The target is the YopX protein: MNDTSFRAWHIEREWMYEVTSINFKTETLTIEYDEMSERAPMKDVTLLPFTGLTDKAGRRIYVGDIVECVFEPWETAYTSRVHISNGSVMFGPFLAKRVFDNNQFVDVIGNAFEHPERLNKNKDDEVDACQKS

The starting binder is an antibody Fv, with each chain numbered sequentially: VH: EVQLVESGGGLVQPGGSLRLSCAASGFTISSYEMHWVRQAPGKGLEWVASIYASSGSTSYADSVKGRFTISADTSKNTAYLQMNSLRAEDTAVYYCARVDPLFSDGQPSFTIAYWGQGTLVTVSS VL: DIQMTQSPSSLSASVGDRVTITCRASQSIYNFLAWYQQKPGKAPKLLIYSASTLQSGVPSRFSGSRSGTDFTLTISSLQPEDFATYYCQQNLPTSYTFGQGTKVEIK

All structures here are computed rather than measured, as is every judgment of whether an edit strengthens, weakens or preserves binding.

The first mutant models L:L92T, and it appears to enhance binding to the target. (H: and L: mark the binder's heavy and light chains; residues without a prefix belong to the target.) In CDR-L3, L:L92 only grazes R98, and the smaller, more polar threonine makes no lasting contact at all. The new contacts arise elsewhere: the backbones of H:S30 and H:D105 form hydrogen bonds to N103 and K123, and L:F32 packs against C130. The benefit may therefore be indirect, perhaps a small shift in how the loops settle. This mutant becomes the baseline.

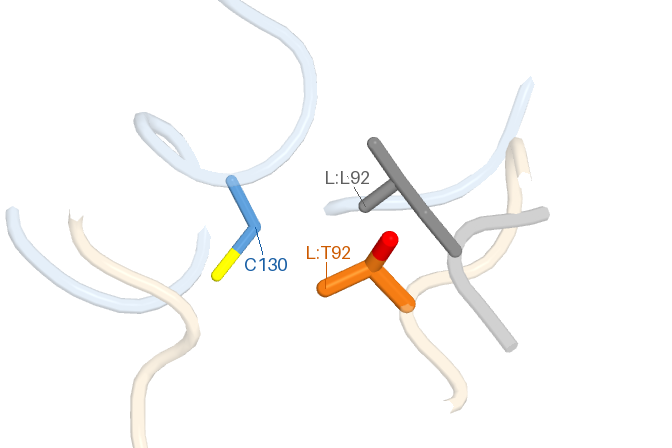
The site of L:L92T with target residue C130, showing the old side chain in gray, the new one in orange and the target in blue. These views use one predicted model apiece and draw its polar contacts as dashes; the description keeps to bonds found in a majority of the models.

After H:S54Y and L:P93S, predicted affinity decreases sharply relative to the baseline. H:S54, in CDR-H2, had hydrogen-bonded to the backbone of D101, while L:P93, in CDR-L3, lay against the target's own P93 and F94. The mutant cannot be placed on the target with confidence, so there are no new contacts to read. Tyrosine may be too bulky for a spot so near the target's backbone, and serine gives up proline's rigidity and nonpolar surface. Either could be responsible, and neither is kept.

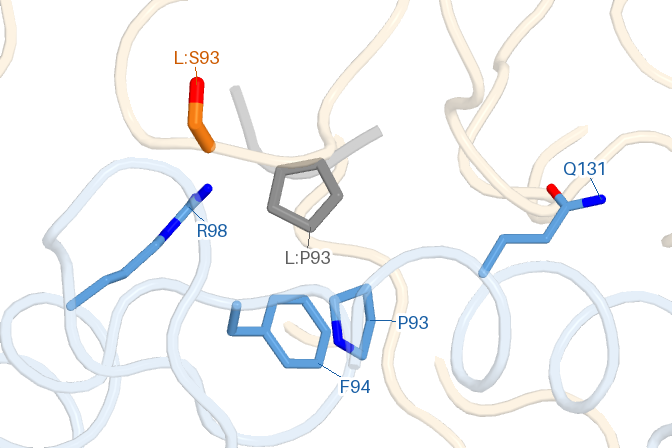
The site of L:P93S, with target residues P93, F94, R98 and Q131.

Due to H:Y52D, the modeled interaction is badly undermined. H:Y52, in CDR-H2, hydrogen-bonds to R98 and packs against both R98 and N102; with aspartate there, no reliable pose emerges. An acid beside an arginine can look attractive, but aspartate is short, lacks the ring's broad packing surface and brings a negative charge close to D101. Since this edit comes alone, the loss can be assigned to it, and the baseline keeps its tyrosine.

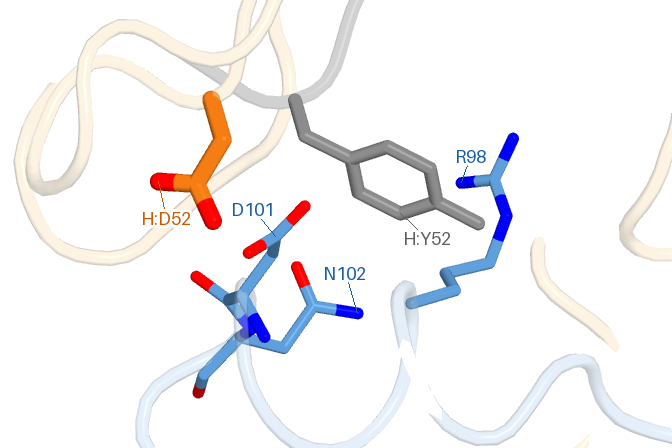
The site of H:Y52D, with target residues R98, D101 and N102.

With H:Y52F and H:F110W, the binder's predicted hold on the target tightens greatly. H:F52 gives up the hydrogen bond to R98 but still packs against R98 and N102, and now against D101 too. In CDR-H3, H:F110 had touched F71, F94 and R98. The larger tryptophan stays with the two phenylalanines and trades R98 for N102 and Q104, which suggests that it fills a partly aromatic, partly polar surface more fully.

Elsewhere, H:Y32 gains packing on F71 and a hydrogen bond to W74, and L:P93 comes to rest against R98, while H:S30 loses its bond to N103 and H:P108 leaves F71. The credit cannot be divided between the edits, and both enter the baseline.

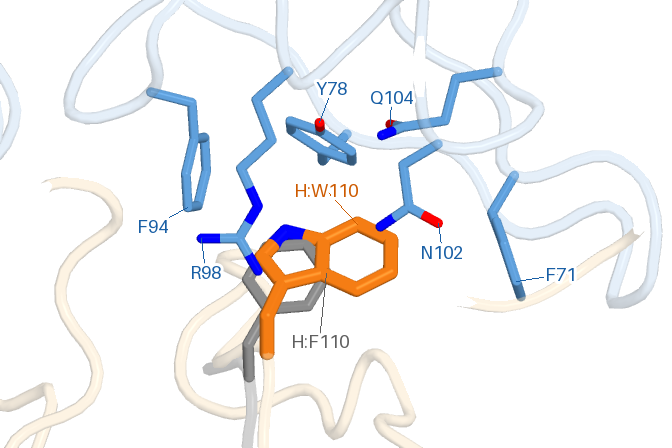
The site of H:F110W, with target residues F71, Y78, F94, R98, N102 and Q104.

The mutant carrying H:E33Q and H:S57T is predicted to lose much of its affinity. In the baseline, H:E33 of CDR-H1 forms a salt bridge with R98, and H:S57 of CDR-H2 hydrogen-bonds to K97 and D101, all on one helical stretch of the target. Glutamine retains glutamate's shape but removes its charge, and threonine retains the hydroxyl but adds a methyl group that could crowd it. Losing the salt bridge is a plausible cause, though paired edits and an uncertain pose leave that unproven. Both are dropped.

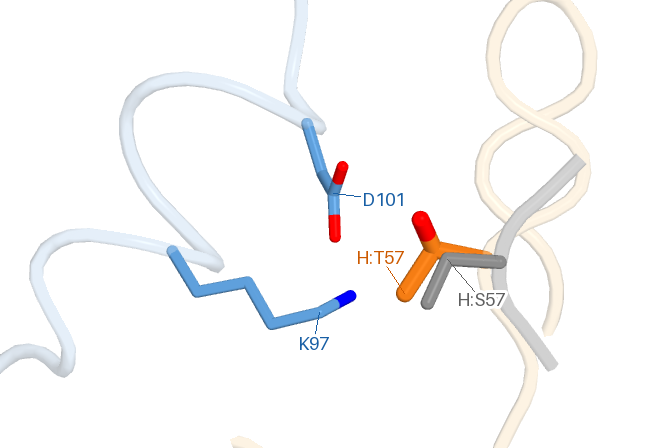
H:S57T, with the mutant laid onto the baseline's pose beside target residues K97 and D101.

Modeling H:W110D together with L:P93N appears to impair binding severely. H:W110 had spanned F71, F94, N102 and Q104, and L:P93 had packed against P93, F94 and R98; the mutant yields no trustworthy pose. Both edits put small polar groups where rings had covered F94. Burying such groups, especially a charged one, costs their interactions with water, and this surface probably offers little in return. The baseline stands.

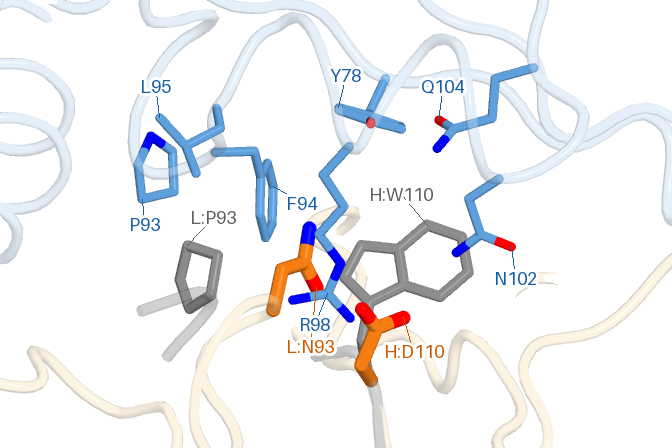
L:P93N and H:W110D, with the mutant laid onto the baseline's pose near target residues Y78, P93, F94, R98, N102 and Q104.

Computed affinity falls far below the baseline's following H:Y32A and H:L102I. H:Y32, in CDR-H1, had packed against F71 and hydrogen-bonded to W74, and H:L102, in CDR-H3, had also rested on W74. Alanine removes both the ring and the hydroxyl, while isoleucine rearranges leucine's carbons. The pose is too uncertain to inspect, but both edits alter residues that meet W74, so that patch may be sensitive. Neither is carried forward.

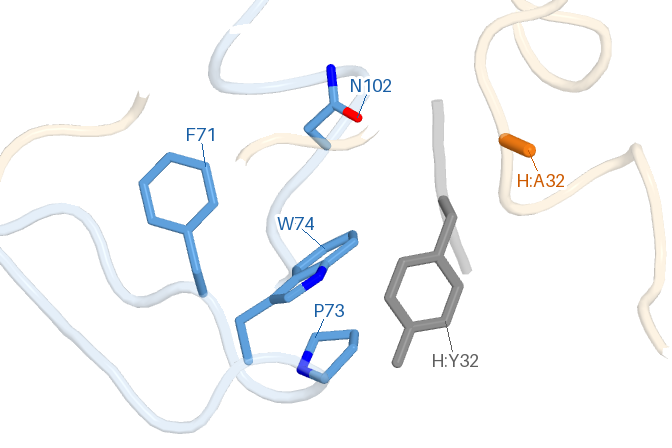
The site of H:Y32A, with target residues F71, P73, W74 and N102.

L:Y30I and L:T92L together reinforce the predicted interaction. In CDR-L1, isoleucine packs against E126, V127 and C130 just as tyrosine did, and a compact aliphatic group may fit this helical surface more neatly. Nearby, L:S28 picks up C130 as L:F32 lets go of it. Position L:92 stays marginal, with threonine brushing Q131 and the restored leucine brushing C130.

The contacts change too little to explain the gain clearly. Both edits join the baseline, undoing L:L92T and showing that an early improvement need not be essential once other positions have changed.

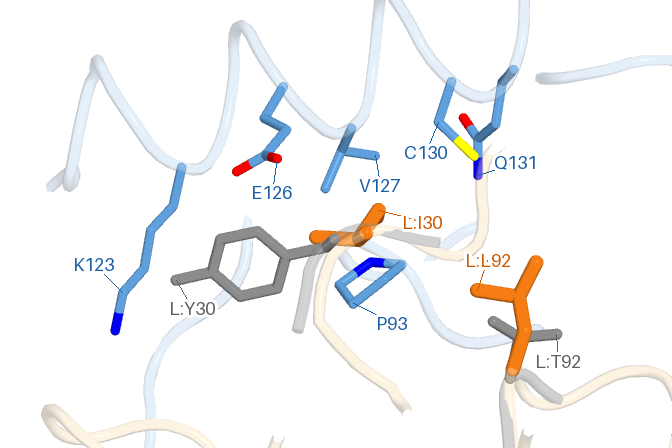
The sites of L:Y30I and L:T92L, with target residues P93, K123, E126, V127, C130 and Q131.

With H:L102I on its own, the modeled hold on the target loosens considerably. Leucine packs against W74, whereas isoleucine keeps no steady contact with the target. The two have the same size and similar hydrophobicity, but isoleucine branches closer to the backbone, which may change its reach or the shape of CDR-H3. This edit could thus have been enough to cause the earlier loss alongside H:Y32A. Leucine stays.

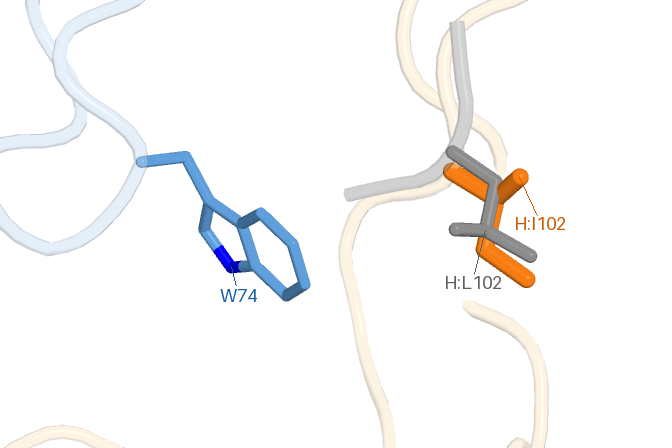
The site of H:L102I, with target residue W74.

The H:P101A and L:S28D mutant loses a great deal of affinity in the prediction. In CDR-H3, alanine still touches F71 and W74 as proline did, but the surrounding contacts slip: H:S31 leaves P73, H:Y32 loses its hydrogen bond to W74, and H:L102 comes off W74. Proline may be bracing the loop so that its neighbors line up. In CDR-L1, aspartate loses the contact L:S28 had with C130, and its charge may be unwelcome near E126. H:W110 gains packing on R98, evidently without compensating, and both edits are discarded.

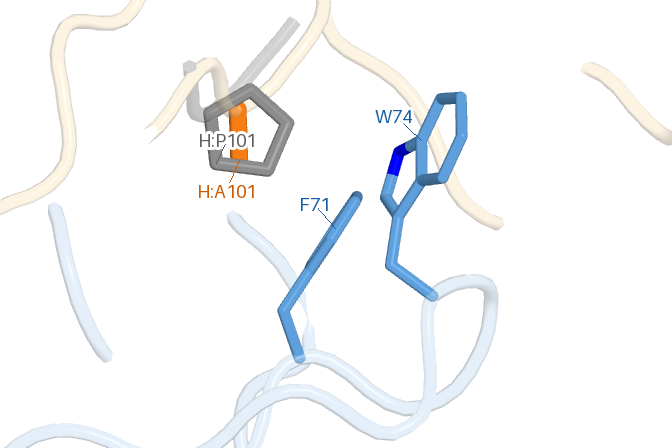
The site of H:P101A, with target residues F71 and W74.

In the model, H:Y32N combined with H:S57R appears to weaken binding drastically. Asparagine can form hydrogen bonds, but it is unlikely to match tyrosine's reach to W74 or its packing on F71 and P73. Arginine could in principle pair with D101, yet it is far longer than the serine that bonded to both D101 and K97, and it brings positive charge toward that lysine. With no dependable pose, these remain possibilities, and the baseline is unchanged.

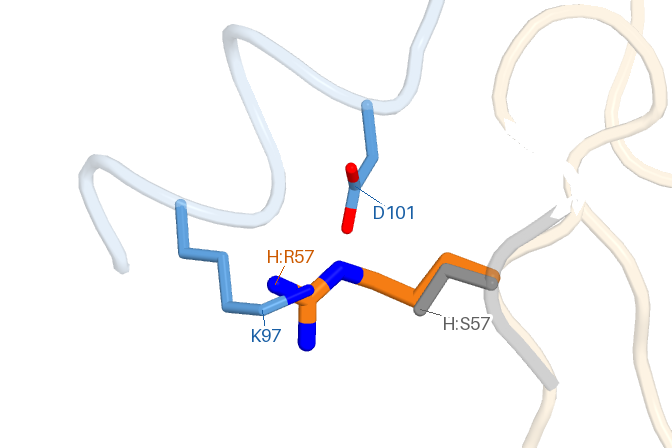
H:S57R, with the mutant laid onto the baseline's pose beside target residues K97 and D101.

Measured against the baseline's prediction, the affinity computed for H:Y32T with L:T94I drops steeply. H:T32 holds on to none of tyrosine's partners, F71, P73 and W74. In CDR-L3, L:T94 had packed against L95, but isoleucine makes no stable contact despite being more hydrophobic. H:S31 and H:L102 also lose their packing and L:P93 its backbone hydrogen bond to R98, while H:W110 picks up R98. Neither edit is retained. Alanine, asparagine and threonine at H:32 have now all accompanied large predicted losses, which points to a need for the ring, although each came with another edit.

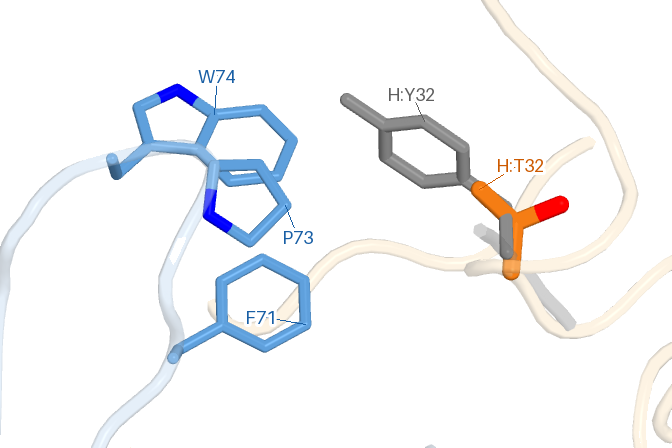
The site of H:Y32T, with target residues F71, P73 and W74.

Due to H:F52Y and H:S55N, the predicted interaction is greatly weakened. Locally, little seems amiss: H:Y52 packs against R98, D101 and N102 and recovers its hydrogen bond to R98, and H:N55 still bonds to D101, though without serine's packing. Farther away, H:W110 gains R98, but H:S31 leaves P73 and H:Y32 loses both F71 and its bond to W74. Changes in CDR-H2 may have shifted the binder enough to disturb CDR-H1. An added hydrogen bond is no guarantee of a better design, and the baseline remains as it was.

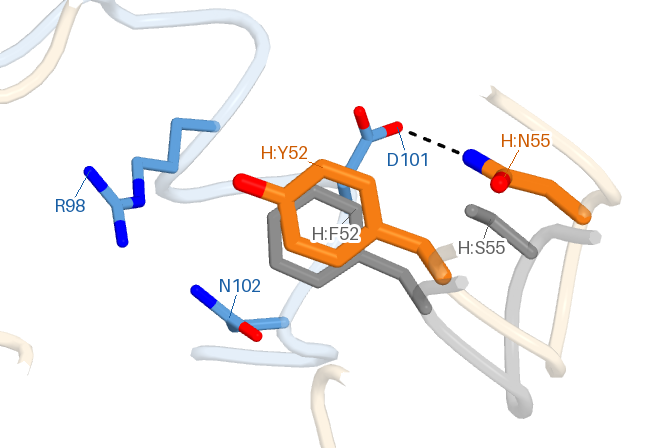
The sites of H:F52Y and H:S55N, with target residues R98, D101 and N102.

With H:P101I and L:I30Y, the binder's hold is expected to loosen substantially. H:I101 keeps F71 but trades W74 for N102. L:Y30 abandons E126, V127 and C130 to pack against P93 and hydrogen-bond to Q131. CDR-H3 makes new contacts, with H:F103 and H:P108 on F71 and H:Q107 on Y78, while H:S31 again loses P73 and H:Y32 loses F71 and its bond to W74. Tyrosine at L:30 was tolerated in earlier baselines, so suspicion leans toward the missing proline, though the edits are not separated. Both are set aside.

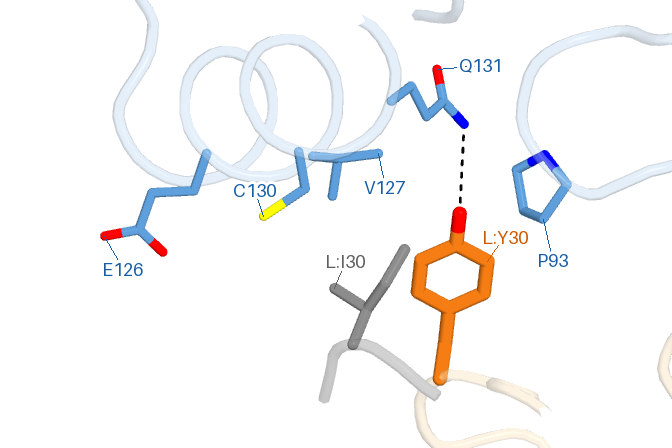
The site of L:I30Y, with target residues P93, E126, V127, C130 and Q131.

The H:F52T mutant is predicted to lose affinity by a wide margin. Phenylalanine covers R98, D101 and N102, whereas threonine touches only D101. New hydrogen bonds form, from H:E33 to N102 and from H:S54 and the H:S30 backbone to N103, but apparently do not make up for the lost packing. Together with H:Y52D, this suggests that the position needs an aromatic ring lying along R98 and N102. Phenylalanine stays.

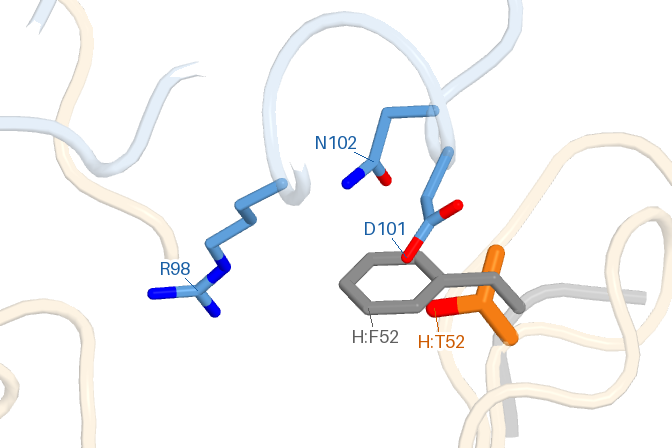
The site of H:F52T, with target residues R98, D101 and N102.

The best design overall carries H:Y52F, H:F110W and L:Y30I, with L:92 back at its original leucine. It is predicted to bind far better than the starting Fv, with a confidently modeled interface.

Its sequence is: VH: EVQLVESGGGLVQPGGSLRLSCAASGFTISSYEMHWVRQAPGKGLEWVASIFASSGSTSYADSVKGRFTISADTSKNTAYLQMNSLRAEDTAVYYCARVDPLFSDGQPSWTIAYWGQGTLVTVSS VL: DIQMTQSPSSLSASVGDRVTITCRASQSIINFLAWYQQKPGKAPKLLIYSASTLQSGVPSRFSGSRSGTDFTLTISSLQPEDFATYYCQQNLPTSYTFGQGTKVEIK

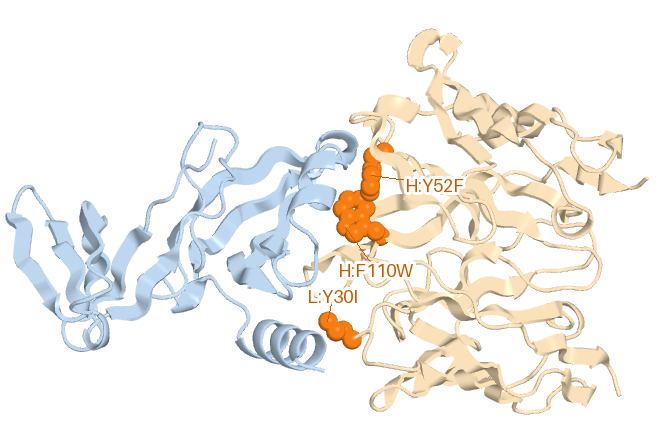
The whole final complex, with the target in pale blue, the binder in pale orange and the side chains that differ from the start as orange spheres.

The predictions favor a binder that covers the target's aromatic residues with rings and well-fitting nonpolar side chains. Around F71, P73 and W74, that means tyrosine at H:32, proline at H:101 and leucine at H:102. Around F94, it means a large aromatic at H:110, tryptophan in the best design, with proline at L:93. The helix bearing K97, R98 and D101 is best met by an aromatic ring at H:52, glutamate at H:33 to pair with R98, and small hydrogen-bonding serines at H:54, H:55 and H:57. At the patch formed by E126, V127 and C130, isoleucine at L:30 packs well, and the framework residue L:R66 supplies a salt bridge to E126.

The predictions disfavor replacing these rings with small or polar groups, enlarging the serines, neutralizing H:E33, removing the prolines and trading packing for extra hydrogen bonds. The evidence is firmest at H:52 and H:102, where single edits isolate the effect and even isoleucine for leucine is costly; the other preferences are inferred from paired edits and modeled contacts.